The target is a thioredoxin from a Candidatus Saccharibacteria bacterium.

Target sequence: MKLVILYRPLSEHGSKTEEFMREYRRIYPESKIEVIEIDTREGMAMASLYDVVQYPAILALRTDGSVADIWQGDNFPLMQEVLATTRT

Starting nanobody, numbered sequentially along the chain: QVQLVETGGGLVQAGGSLRLSCAASGRTSSIENMAWFRQAPGTEREFVALIKKDGGTKYADSVKGRFVISRDNDKNMAYLQMNSLKSEDTAIYYCGAANVILTSVSNPGRFIDYWGQGTQVTVSS

Predicted structure:
């Protein structure tokens, strides 16, 4: 399971996204996290592939690239919700 | 914790080459990215190159085509081959490591979890 962070760092919600990521990493230090900025070729391709239309977005992807869950927009999920999805 | 130690810095003539090494020790299995940054006197530390665990690389425009980053995951080593060196390349070179995968980020330095002590590279004319 991998958590993908898809966001704009200098946007209205950039710092909240980074704070969320820091807290997630503190609780789950062995987590696999990928960081992708929206305004890049890779970011736009990811958004198109997974139908992401609001930012920031947090994607929980299985090893095969299938979606376990997606959270998008400025209402961040509860930490325990994300952990329940990404922990074994 | 991860410790990073740089070696291979020194004095070299313009047009010459150097190879920097970065040895990682400690809890190295968590490292996803290894990177090189540099800092000249009176400037901010600037990004040079990064390499992901899977081998994907990114370079600053100022070094592209002249520098090559590589890594040996089994030995927990990263390398920076610096060719066609210029006086503008004179700086302290720092190794960095990140536990997150940095696929497309404009400021990789924000995500570096561990830094080395740095090694001086001086390019003389």
């Amino acid at each position: 399971m991998k958590l993908v962070i898809l966001y704009r760092p200098l946007s209205e919600h950039g710092s909240k996204t980074e704070e969320f990521m820091r807290e997630y990493r503190r609780i789950y230090p062995e987590s696999k996290i990928e960081v992708i900025e929206i305004d890049t070729r890779e970011g736009m391709a990811m958004a198109s592939l997974y139908d992401v239309v609001q930012y920031p977005a947090i994607l929980a992807l299985r090893t095969d690239g299938s979606v376990a869950d997606i959270w998008q927009g400025d209402n961040f999920p509860l930490m325990q919700e994300v952990l329940a999805t990404t922990r074994t | 914790q991860v410790q990073l130690v740089e070696t291979g810095g020194g004095l070299v003539q313009a047009g010459g080459s150097l190879r920097l090494s970065c040895a990682a020790s400690g809890r190295t299995s968590s490292i996803e990215n290894m990177a090189w940054f540099r800092q000249a006197p009176g400037t901010e530390r600037e990004f040079v190159a990064l390499i992901k665990k899977d081998g994907g690389t990114k370079y600053a425009d100022s070094v592209k085509g002249r520098f090559v980053i590589s890594r040996d995951n089994d030995k927990n080593m990263a390398y920076l081959q610096m060719n066609s060196l210029k006086s503008e390349d004179t700086a302290i070179y720092y190794c960095g490591a990140a536990n997150v995968i940095l696929t497309s980020v404009s400021n990789p330095g924000r995500f570096i979890d561990y830094w080395g002590q740095g090694t001086q590279v001086t390019v003389s004319s």

Every structure and binding outcome here is a computed prediction, not a laboratory measurement.

The first variant is V100L/S104F, in the binder's CDR3. Val100 rests against the target's Arg25 and Ile33, while Ser104 touches Thr40 and hydrogen-bonds to Glu42 and the Glu37 backbone. Introduce these swaps and you get a large decline in predicted binding. Leu100 also reaches Val35, but Phe104 gives up the Glu42 hydrogen bond and may be too bulky for this polar spot.

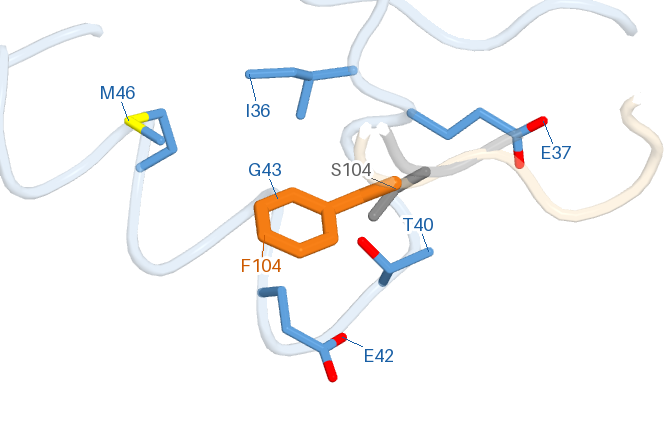
S104F beside the target's Ile36, Glu37 and Glu42, with the old side chain gray, the new one orange and target residues blue. These views use one predicted model apiece and draw its polar contacts as dashes; only those that persist from model to model count as bonds in the text.

S104M/D113M replaces the same serine along with CDR3's Asp113, which forms a salt bridge with the target's Arg25. Following these swaps, predicted binding is greatly reduced. No reliable bound structure emerges, so blaming the loss of polar side chains is only a guess.

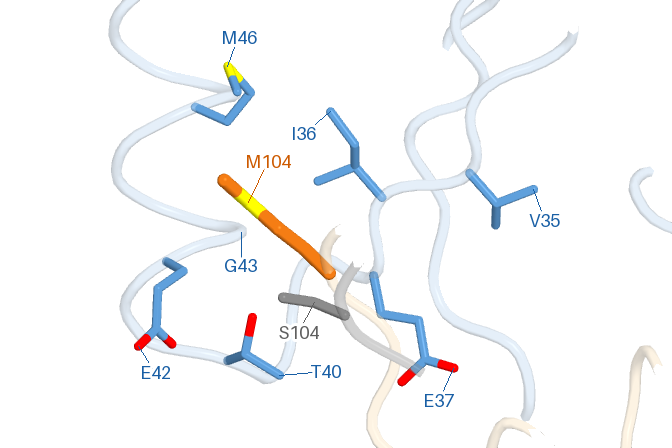
S104M near the target's Glu37, Thr40 and Glu42.

N99W/D113Y changes Asp113 and CDR3's Asn99, which only grazes the target's Arg25. The variant is modelled to associate less readily than the template, the best design so far. Trp99 spreads over the target's Met21, Arg22, Arg25 and Ile33, but Tyr113 finds no lasting partner, and the binder's Val100, Leu102 and Phe111 lose contacts. The added bulk may disturb existing packing.

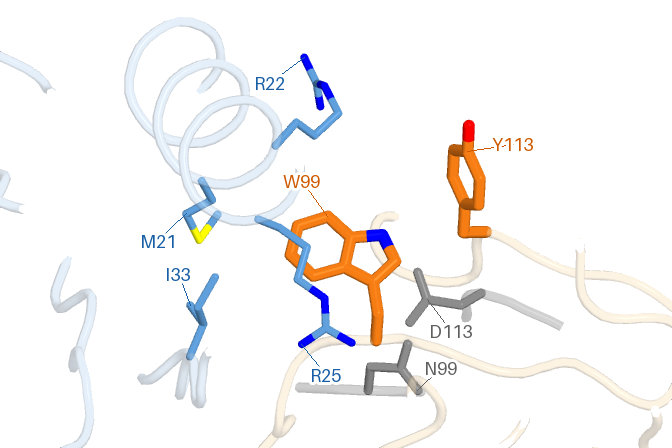
N99W/D113Y with the target's Met21, Arg22, Arg25 and Ile33.

T103V/S104N alters Ser104 and its neighbor Thr103, which hydrogen-bonds to the target's Glu34 and lies against Ile36 and Glu42. This binder is likely looser than the template. Asn104 keeps the serine's contacts, while Val103 preserves the packing but cannot hydrogen-bond to Glu34. That missing hydroxyl is a plausible cause.

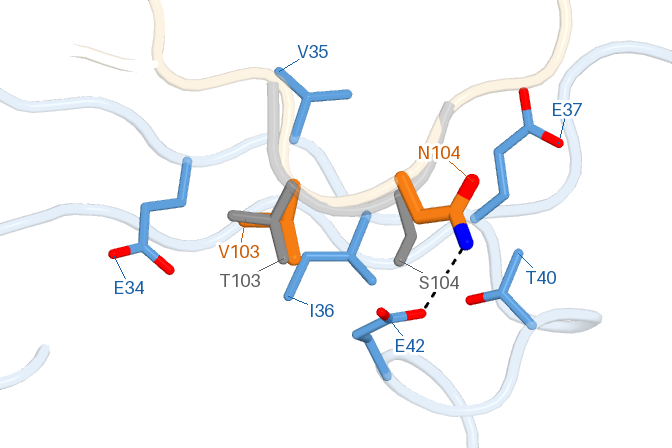
T103V/S104N with the target's Glu34, Ile36, Glu37 and Glu42.

K58R/N99E changes Lys58 in CDR2, which has no stable target contact, and the lightly engaged Asn99. The variant is expected to bind more strongly and becomes the template. Arg58 stays out of contact, while Glu99 forms a salt bridge with the target's Arg25, a possible source of the gain.

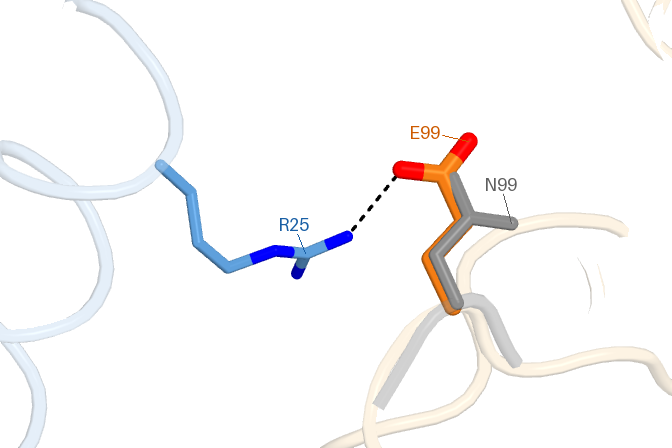
N99E beside the target's Arg25.

F111I/D113A replaces Asp113 and CDR3's Phe111, which lies against the target's Glu18, Met21 and Val35. Make these swaps and predicted binding falls steeply. The smaller Ile111 no longer reaches Glu18, and Ala113 cannot pair with Arg25. Either loss could matter.

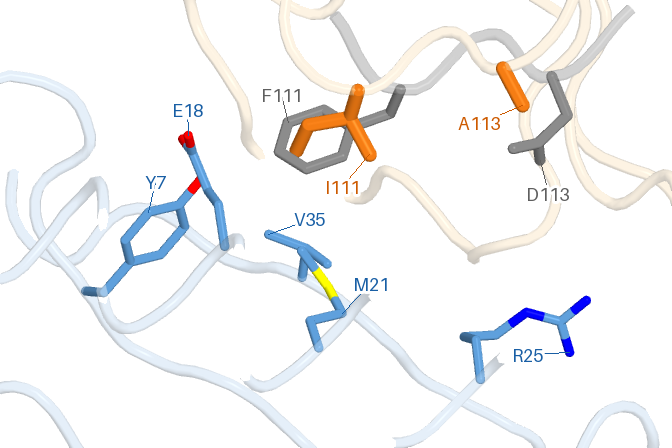
F111I/D113A with the target's Glu18, Met21, Arg25 and Val35.

R58E/E99N reverses the charge of the noncontacting Arg58 and removes the Glu99 partner of the target's Arg25. Afterward, predicted binding is essentially unaltered, and the template stays. Glu58 makes no steady contact and Asn99 again only brushes Arg25, which casts doubt on the importance of a salt bridge from position 99.

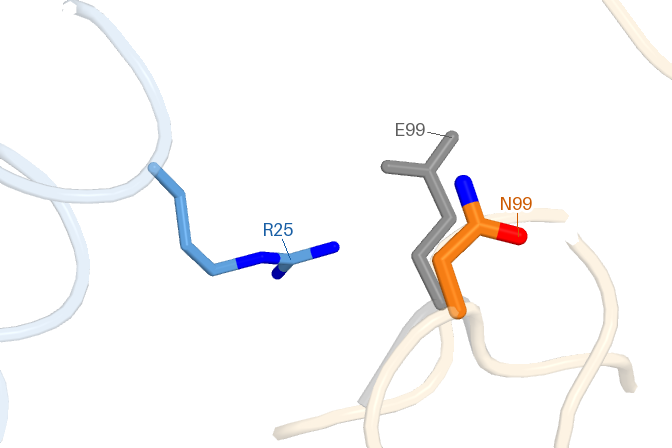
E99N beside the target's Arg25.

V100W/I101Y enlarges two CDR3 residues. Val100 touches the target's Arg25, Ile33 and Val35; Ile101 lies against Lys32 and Glu34, with backbone hydrogen bonds to Ile33 and Val35. The variant is predicted to associate far less readily than the template. Trp100 adds Met21 and Arg22, while Tyr101 keeps the backbone bonds but loses Lys32. These contacts do little to explain the drop.

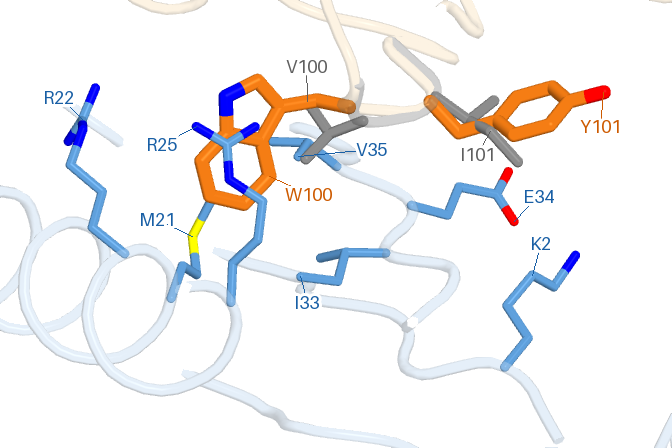
V100W/I101Y with the target's Met21, Arg25, Ile33 and Glu34.

L102I/D113S changes Leu102, which rests on the target's Val35, and the salt-bridging Asp113. This binder is likely much looser than the template. Ile102 still meets Val35, but Ser113 leaves Arg25, and the binder's Phe111 shifts from Met21 to Tyr7. The missing charge at 113 is a recurring suspect.

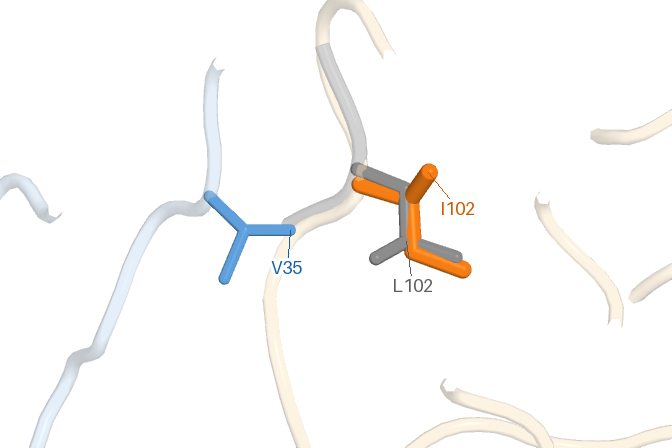
L102I beside the target's Val35.

V100W/P108V again replaces the valine touching the target's Arg25, Ile33 and Val35, now alongside CDR3's noncontacting Pro108. Stronger binding is expected, and this variant becomes the template. Val108 stays clear of the target, while Trp100 covers Met21, Arg22, Arg25, Ile33 and Val35. Its broad ring plausibly suits these hydrophobic side chains and arginine stems. The earlier decline may therefore reflect Tyr101, though Val108 could be helping here.

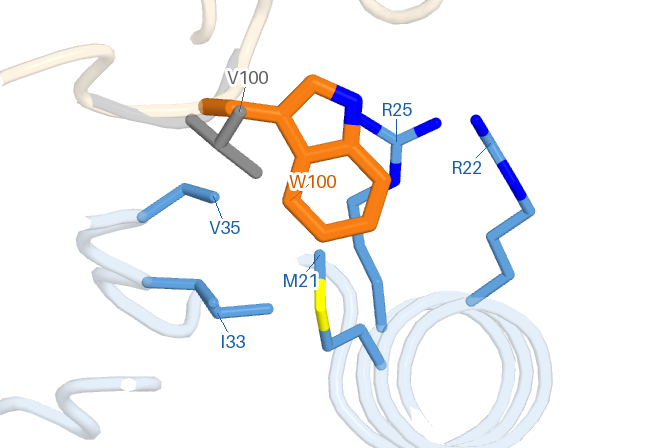
V100W with the target's Met21, Arg22, Arg25, Ile33 and Val35.

N33T/E99Q changes CDR1's Asn33, which has no steady target contact, and neutralizes Glu99, paired with the target's Arg25. With these swaps you get an improvement in predicted binding and a new template. Gln99 lies against Arg25, and Thr33 remains out of contact. The binder's Arg27 regains a salt bridge with the target's Glu30, and its Lys53 no longer sits near the target's like-charged Lys32. These indirect changes may explain the gain.

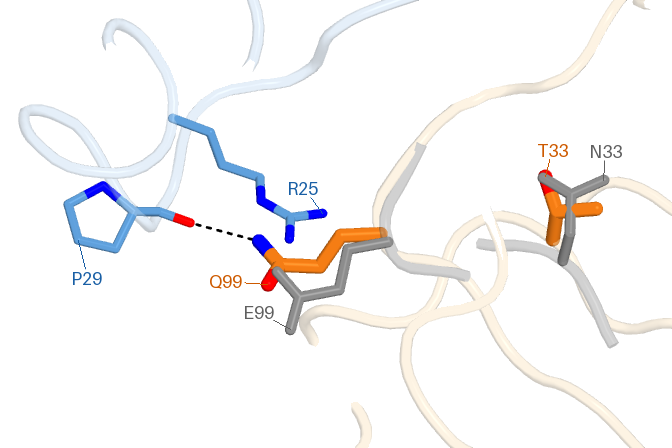
N33T/E99Q with the target's Arg25 and Pro29.

S106T/D113N alters Asp113 and CDR3's Ser106, which hydrogen-bonds to the target's Glu37 through both backbone and side chain. Following these swaps, predicted binding is reduced. Thr106 keeps both bonds, but Asn113 lets go of Arg25, and the binder's Arg27 loses its salt bridge. Asparagine resembles aspartate in shape, suggesting that the charge matters.

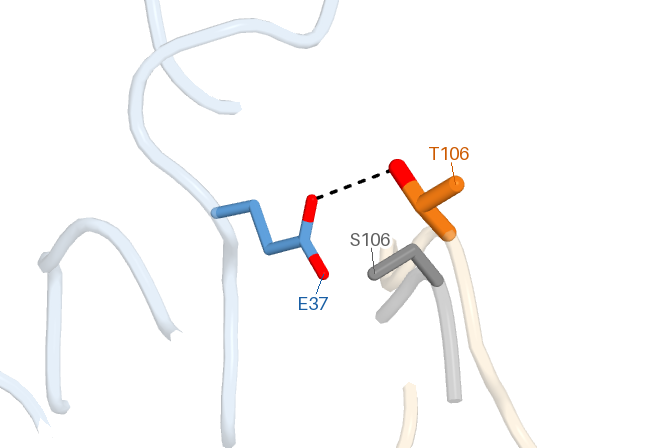
S106T beside the target's Glu37.

S106Y/R110F replaces Ser106 and CDR3's Arg110, which pairs with the target's Glu18 but sits near the like-charged Arg22. The variant is modelled to associate much less readily. Tyr106 loses the side-chain bond to Glu37, Phe110 merely leans on Glu18, and the Arg27 salt bridge disappears. Aromatic rings seem poor substitutes for polar partners at these glutamates.

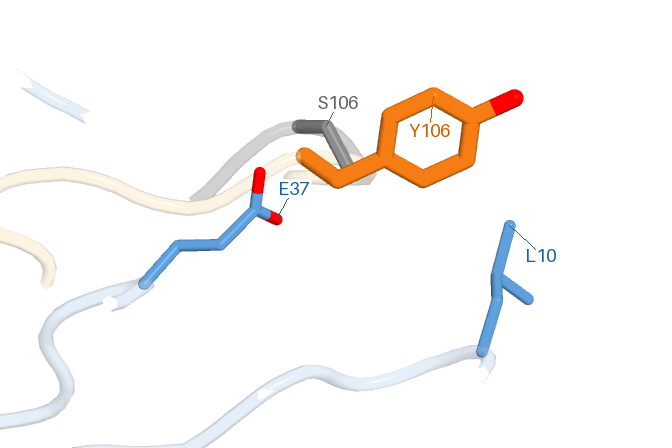
S106Y with the target's Leu10 and Glu37.

R27G/S104P removes CDR1's Arg27, paired with the target's Glu30, and Ser104, now hydrogen-bonded to Val35, Glu37 and Thr40. This binder is likely looser than the template. Gly27 loses the salt bridge, and Pro104, lacking both a hydroxyl and an amide hydrogen, keeps only one backbone bond, to Glu37. Both swaps may contribute.

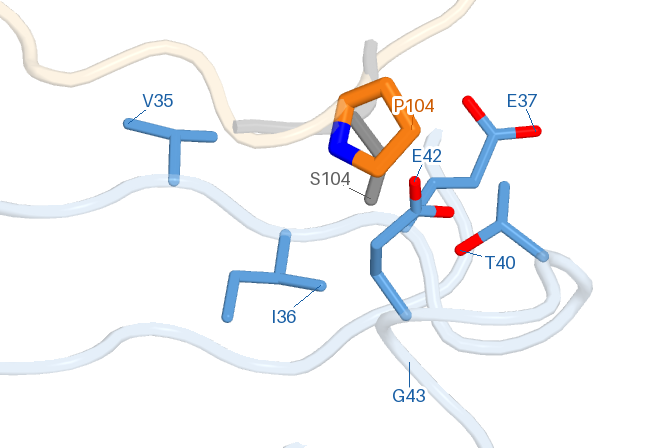
S104P with the target's Val35, Glu37, Thr40 and Glu42.

I101V/T103R changes Ile101, which rests on the target's Ile33 and Glu34, and Thr103, hydrogen-bonded to Glu34. Much weaker binding is expected. Val101 keeps its backbone bonds, and Arg103 forms salt bridges with Glu34 and Glu42 but approaches the target's positive Lys2. The binder's Ser104 loses its bonds to Val35 and Thr40, and Arg27 its salt bridge, so the new charge pairs may cost more than they bring.

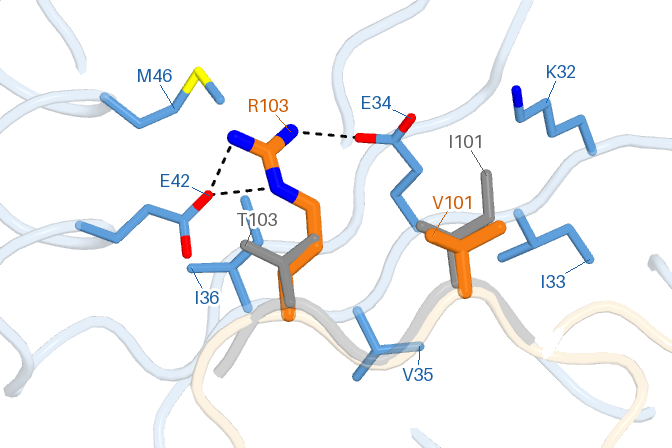
I101V/T103R with the target's Lys32, Glu34 and Glu42.

W100G/L102V shrinks Trp100, spread across the target's helix and strand, and Leu102, resting on Val35. Introduce these swaps and predicted binding declines sharply. No dependable bound structure results, perhaps because too much hydrophobic surface is gone.

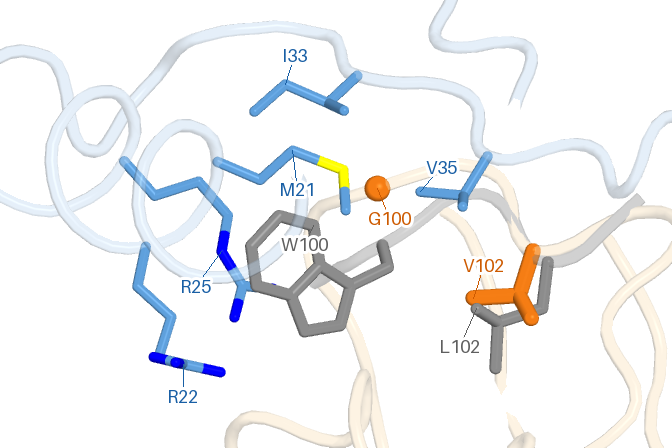
W100G/L102V with the target's Met21, Arg25, Ile33 and Val35.

The best design overall carries N33T/K58R/N99Q/V100W/P108V. It has a confidently modelled interface and is predicted to bind far better than the starting nanobody.

Final sequence: QVQLVETGGGLVQAGGSLRLSCAASGRTSSIETMAWFRQAPGTEREFVALIKKDGGTRYADSVKGRFVISRDNDKNMAYLQMNSLKSEDTAIYYCGAAQWILTSVSNVGRFIDYWGQGTQVTVSS

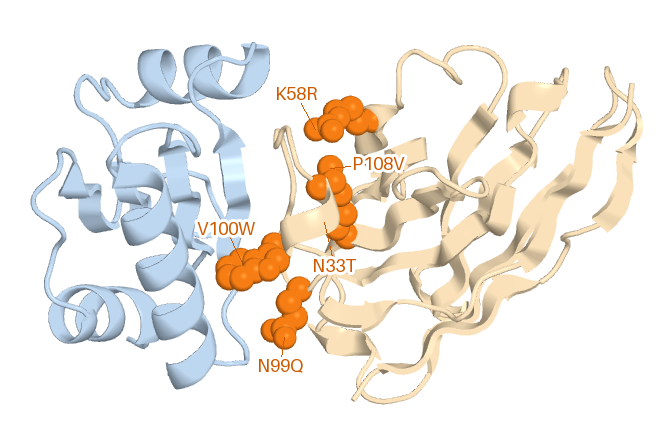
The whole final complex, with the target pale blue, the binder pale orange and side chains that differ from the start as orange spheres.

For this target, the predictions favor a CDR3 whose residues 101 to 104 pair backbone to backbone with the target's strand from Ile33 to Glu37. They favor a large aromatic at binder position 100 over the patch around Met21, Arg25 and Ile33, supported by hydrophobic Ile101, Leu102 and Phe111. Small hydroxyl-bearing side chains at 103, 104 and 106 suit the target's Glu34, Thr40 and Glu37. Around this core, the binder's Asp113, Arg110 and Arg27 pair with the target's Arg25, Glu18 and Glu30, respectively, while a neutral glutamine suffices at 99.

Because swaps came in pairs, each position's role is inferred. Still, the predictions argue against removing the charge at 113, replacing Ser104, putting bulky residues at 101, 103 or 106, or stripping away the hydrophobic core, and they do not reward extra contacts for their own sake.